Client: My target is ribosomal RNA small subunit methyltransferase G from Balneolaceae, possibly just one domain of it: MFHVKHSIDYLDFSPESVAETKKLFKDNESSLVEYVSKLMWWNKKINLVSRDVSRETLMRHVEHSLTIATSELYSKASSIVDSGTGGGLPGIPLAIVSSDKEMVLNDIVSKKITACKHMASVLKLKNVEGGARSVEEVQPNEGALLVSKHAFKINDLYGMIGRLPYSGVILLKGKDDVRQELEGVKGSLQIKVFDLYSGFEDPFYKGKALVEITKKK

The starting design is a 71-residue minibinder: MSEEKRKEIKRLKKILEILLKIIIALEEILSSMKKSGNSSEAEIKAVEDAIDATVDEELEYLDELDEVRSQ

How does it sit?

Consultant: All the structures and binding effects here are computed, not measured. Two binder helices lie against a mostly helical, lysine-rich patch. On the first, I23 and I24 rest against target H118 and S121, while E27 forms a salt bridge with target K38 and touches V122.

On the second, V55 nestles against target W41, W42 and K45, and L59 against W42 and K111. E58 and L62 lean on target T114, with L62 also reaching K111. Binder D52 and D56 pair with K45, D63 pairs with K111, and D66 hydrogen-bonds to target S110.

Client: Do D56->A and E58->A together make the binder stick better?

Consultant: No, predicted binding is worse. Binder D56 loses its salt bridge to target K45, and E58 its contact with T114. Alanine is uncharged and probably too short to replace either. Binder L20 picks up target K117, but the starting design remains the working design.

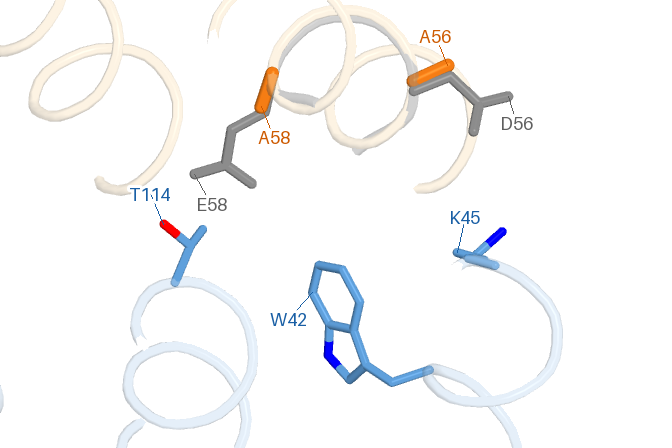
D56->A and E58->A beside target W42, K45 and T114, with old side chains gray, new ones orange and target residues blue. Only one of the repeated predictions is pictured each time, with dashes for its possible hydrogen bonds; the discussion ignores those that don't recur across predictions.

Client: Could E27->P, V55->I and L62->M cost the binder some grip?

Consultant: Yes, the modelled grip loosens. Proline gives up the salt bridge to target K38 and tends to strain a helix. I55 adds contact with target H118, while M62 trades T114 for S110, and binder D66 loses its bond to S110. New hydrogen bonds from the first helix to target S121 and K124 evidently don't compensate.

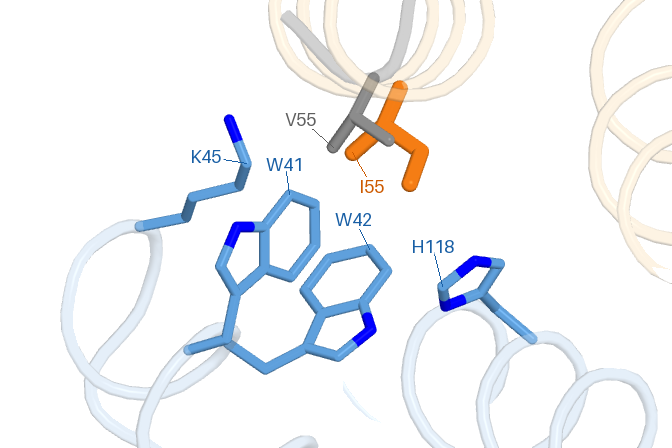
V55->I with target W41, W42, K45 and H118.

Client: Would a variant with S31->A and L62->N lose grip?

Consultant: Yes, its grip is expected to loosen. Binder position 31 has no lasting target contact either way. N62 stays against target K111 and replaces leucine's packing on T114 with hydrogen bonds to S110 and T114. Those look useful, so the contacts don't explain the decline.

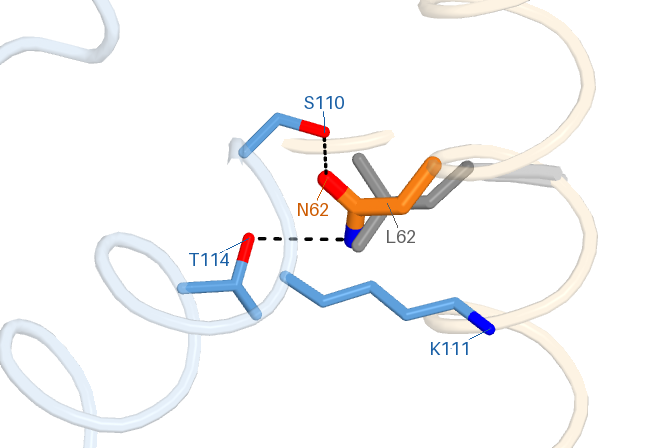
L62->N with target S110, K111 and T114.

Client: Give a verdict on V55->A with L62->D: tighter, looser or the same?

Consultant: Tighter, by prediction, and this becomes the working design. A55 still touches target W41, W42 and K45, and binder L59 now reaches K45 too, so a smaller side chain may let the helix settle. D62 lies against target S110 and K111 and hydrogen-bonds to T114. Unlike asparagine, it brings a negative charge near that lysine, which may help. Neither mutation can be credited alone.

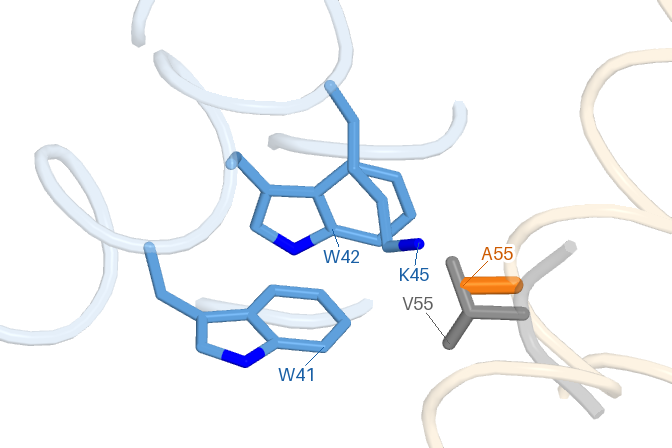
V55->A with target W41, W42 and K45.

Client: Do A55->L, L65->Y and D66->E improve binding?

Consultant: No, computed binding is far worse. Y65 now rests on target S110, and E66 keeps a hydrogen bond to only that residue's backbone. L55 holds the tryptophans but loses K45. Binder I23, I51 and L59 also lose contact with target H118, W41 and K45 respectively, suggesting that leucine's bulk props the surfaces apart.

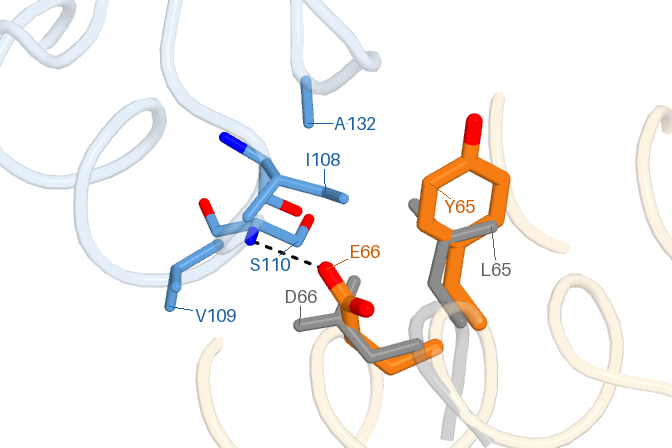
L65->Y and D66->E with target I108, V109, S110 and A132.

Client: Might L20->F, D66->T and R69->K weaken the hold?

Consultant: No, the predicted hold tightens, and these carry forward into the working design. F20 meets target K117 and H118 as leucine did, but offers a broad aromatic face. Binder E58 gains packing and a hydrogen bond with H118, while E27 loses its bond there. D62 gains a bond to target S110, and binder K13 no longer sits near the like-charged target R133.

These changes may outweigh the losses: T66 only grazes S110, and K69 drops arginine's bonds to the backbone of target I108 and A132.

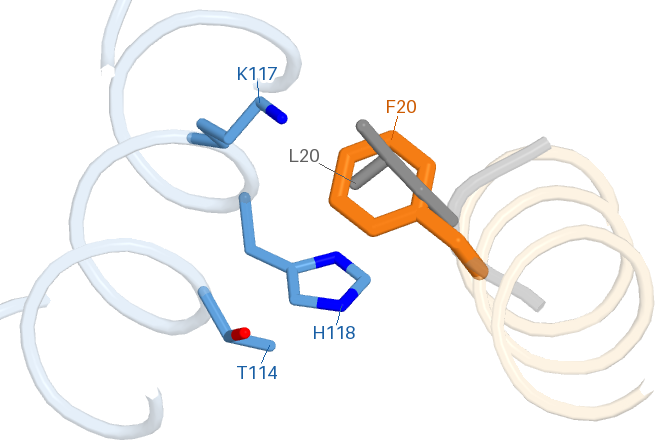
L20->F with target T114, K117 and H118.

Client: If S36->D and E67->R were made, would the grip suffer?

Consultant: No, the modelled grip stays about the same. Neither binder position holds the target before or after, which probably explains why these charge changes are tolerated. The working design is unchanged.

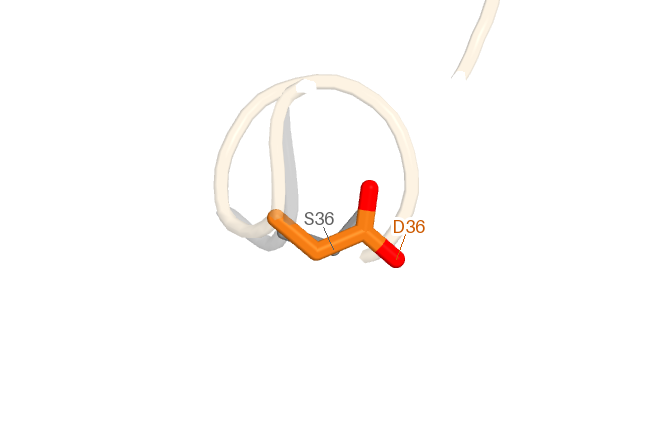
S36->D, with no target residue close enough to draw.

Client: Tighter, looser or the same for S32->A with D52->S?

Consultant: About the same, as predicted, so neither is kept. Binder position 32 stays off the interface. S52 retains the backbone hydrogen bond with target K45 and replaces the salt bridge with another hydrogen bond. A small polar residue seems sufficient here, perhaps because binder D56 still supplies a charge.

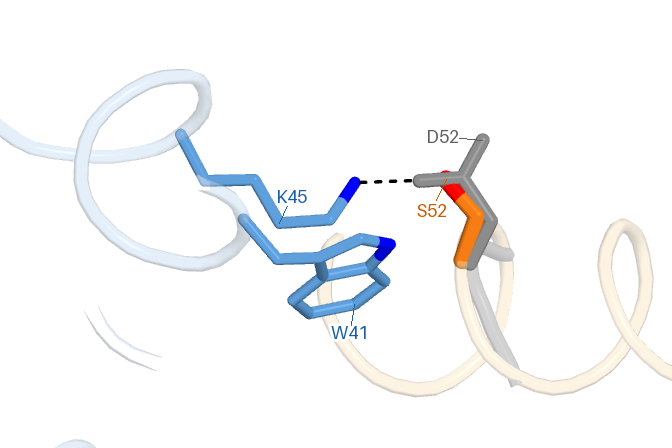
D52->S with target W41 and K45.

Client: Does the binder stick better with I23->S, I24->L and E58->Y?

Consultant: No, binding is expected to worsen. S23 swaps nonpolar packing on target H118 for a hydrogen bond, while L24 keeps S121 and adds H118. Y58 bonds to target T114 but abandons glutamate's hold on H118. Binder A55 also loses W42, and D62 its bond to T114, so the large ring may be displacing the second helix.

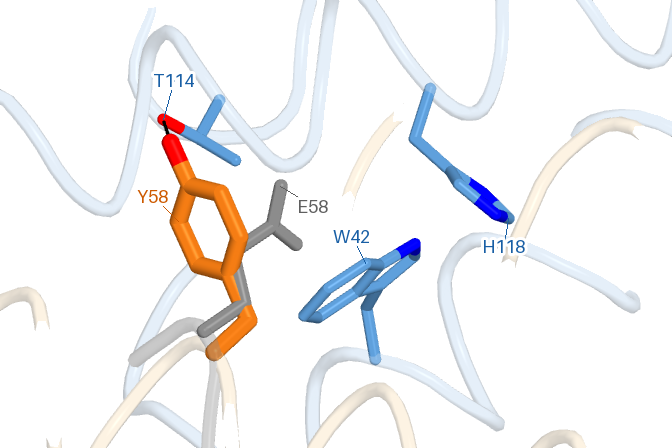
E58->Y with target W42, T114 and H118.

Client: Could E27->A, D56->E and T66->I cost some grip?

Consultant: Yes, the predicted grip loosens sharply, and no reliable bound arrangement emerges. Alanine cannot make E27's salt bridge with target K38, a plausible cause. E56 keeps the charge that paired with K45 but lengthens its reach, and position 66 was hardly touching S110.

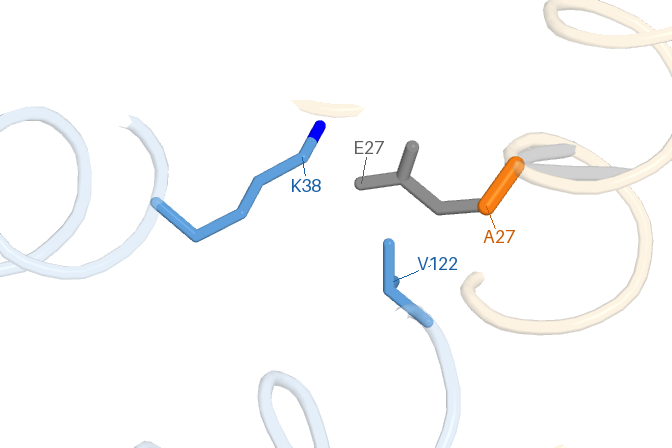
E27->A laid onto the earlier design's pose, with target K38 and V122.

Client: Would D52->K, D56->M and E58->D make a variant lose grip?

Consultant: Yes, its computed grip is far looser, and its placement is too uncertain to read new contacts. The acids facing target K45 become a like charge and a neutral chain, probably turning attraction into repulsion. The shorter D58 may also fall short of target H118.

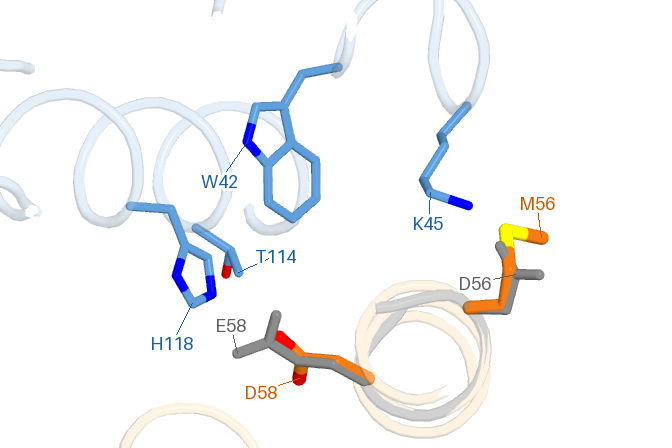
D56->M and E58->D laid onto the earlier design's pose, with target W42, K45, T114 and H118.

Client: What is the verdict on E27->K with D63->N?

Consultant: Far looser in the prediction, with no dependable docking. Lysine would put a positive charge where E27 paired with target K38, and asparagine removes the charge that paired with target K111. Anchors on both helices are likely weakened at once.

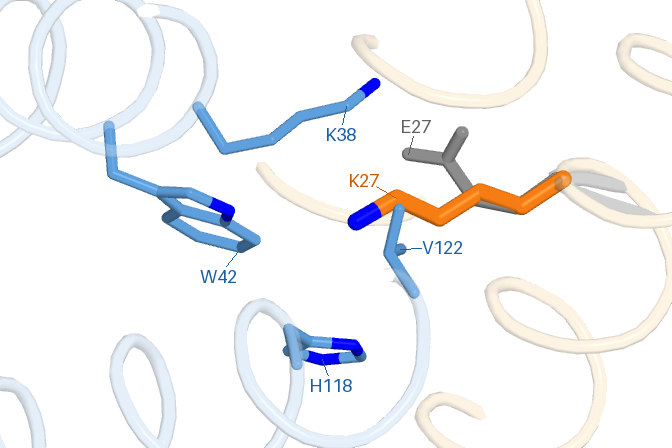
E27->K laid onto the earlier design's pose, with target K38, W42, H118 and V122.

Client: Is binding any better with F20->H, E27->Y and D52->L?

Consultant: No, it is predicted to be far worse, and the binder finds no convincing position. Histidine is more polar than the ring that lay against target K117 and H118. Tyrosine cannot make a salt bridge with K38, and leucine's side chain offers K45 neither charge nor a hydrogen bond. Any of these could contribute.

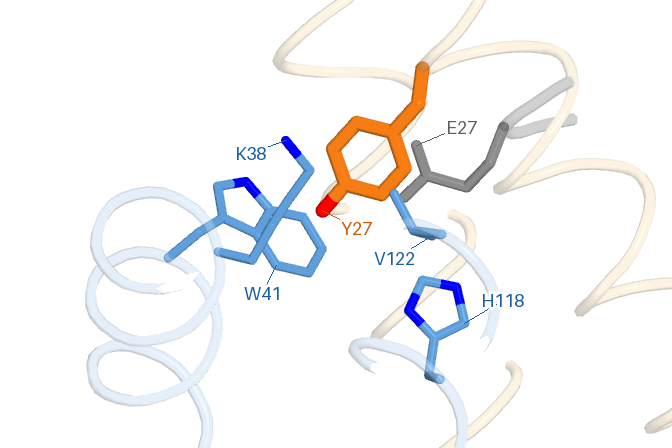
E27->Y with target K38, W41, H118 and V122.

Client: Could E28->K with D63->N loosen the grip?

Consultant: Yes, the modelled grip loosens. Binder E28 only brushed target K124, and lysine makes no lasting contact. N63 still lies against target K111, but a hydrogen bond replaces the salt bridge, so charge probably matters there. The fall is smaller than when D63->N accompanies E27->K, pointing to position 27 as more sensitive than 28.

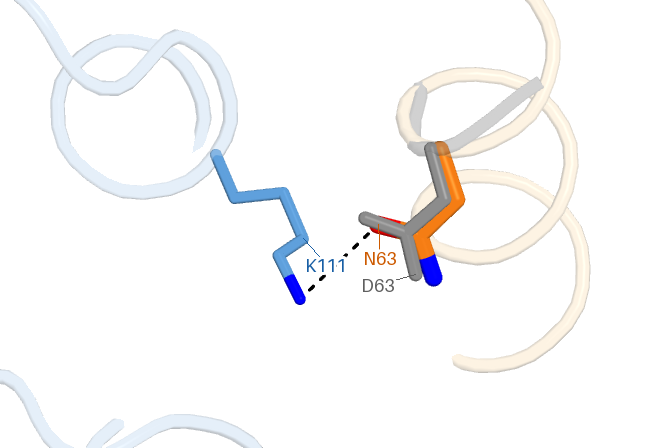
D63->N with target K111.

Client: Would a variant carrying E27->K and A55->G lose its hold?

Consultant: Yes, its expected hold is far weaker, with no trustworthy fit. Lysine again would face target K38. Glycine removes the methyl group that touched target W41, W42 and K45, and it makes helices less stable. The result can't show whether glycine alone would be tolerated.

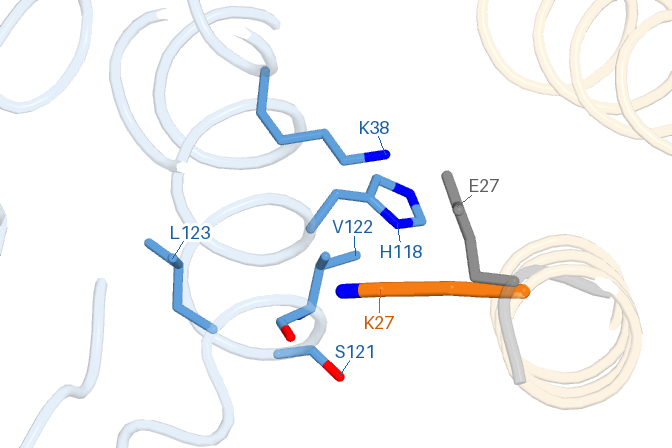
E27->K laid onto the earlier design's pose, with target K38, H118, S121, V122 and L123.

Client: And D52->E, D56->N and D63->W: tighter, looser or the same?

Consultant: Far looser, by prediction. E52 keeps a salt bridge to target K45 but loses the backbone hydrogen bond, and N56 offers only a neutral hydrogen bond. W63 scarcely reaches target K111, where aspartate both packed and paired. Less negative charge facing these lysines is a likely reason.

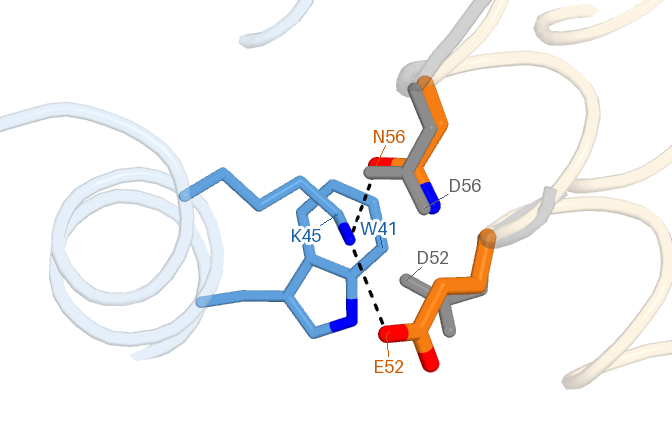
D52->E and D56->N with target W41 and K45.

Client: Do I51->Q, D52->I and D63->E help the binder stick?

Consultant: No, computed binding is far worse, and the bound arrangement is uncertain. Polar glutamine replaces the isoleucine against target W41, while nonpolar isoleucine replaces the acid beside K45, so each seems mismatched to its neighbour. E63 keeps its charge, though its extra length might alter the pairing with target K111.

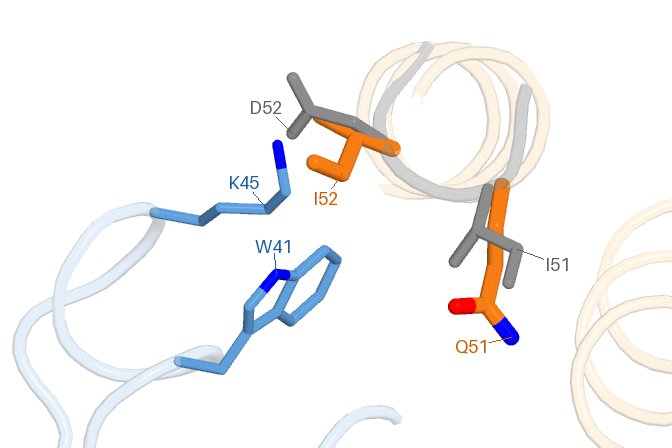
I51->Q and D52->I laid onto the earlier design's pose, with target W41 and K45.

Client: Which design comes out best overall?

Consultant: The one carrying L20->F, V55->A, L62->D, D66->T and R69->K. It is predicted to bind far better than the start, with a confidently modelled interface: MSEEKRKEIKRLKKILEILFKIIIALEEILSSMKKSGNSSEAEIKAVEDAIDATADEELEYDDELTEVKSQ

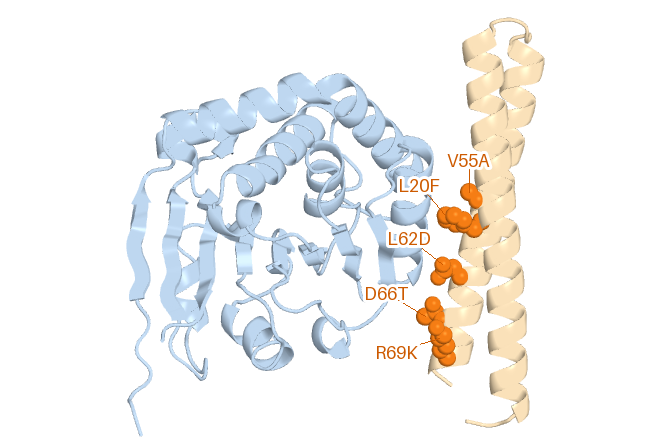
The whole final complex, with the target pale blue, the binder pale orange and side chains that differ from the start as orange spheres.

Client: What does this target want from a binder?

Consultant: The predictions favor acids facing its lysines: binder E27 for K38, D56 for K45, and D63 for K111. Position 52 also serves K45 and accepts aspartate or serine. D62 suits the polar patch of target S110, K111 and T114, and E58 suits T114 and H118.

They favor nonpolar packing in between: binder F20, I23 and I24 along target K117, H118 and S121, with I51, a small A55 and L59 around W41 and W42. Binder positions 32, 36 and 67 appear tolerant.

They disfavor replacing E27, putting neutral or positive residues at 56 or 63, nonpolar or positive ones at 52, and bulk at 55 or 58. Since the mutations come in groups, each single-position preference remains an inference.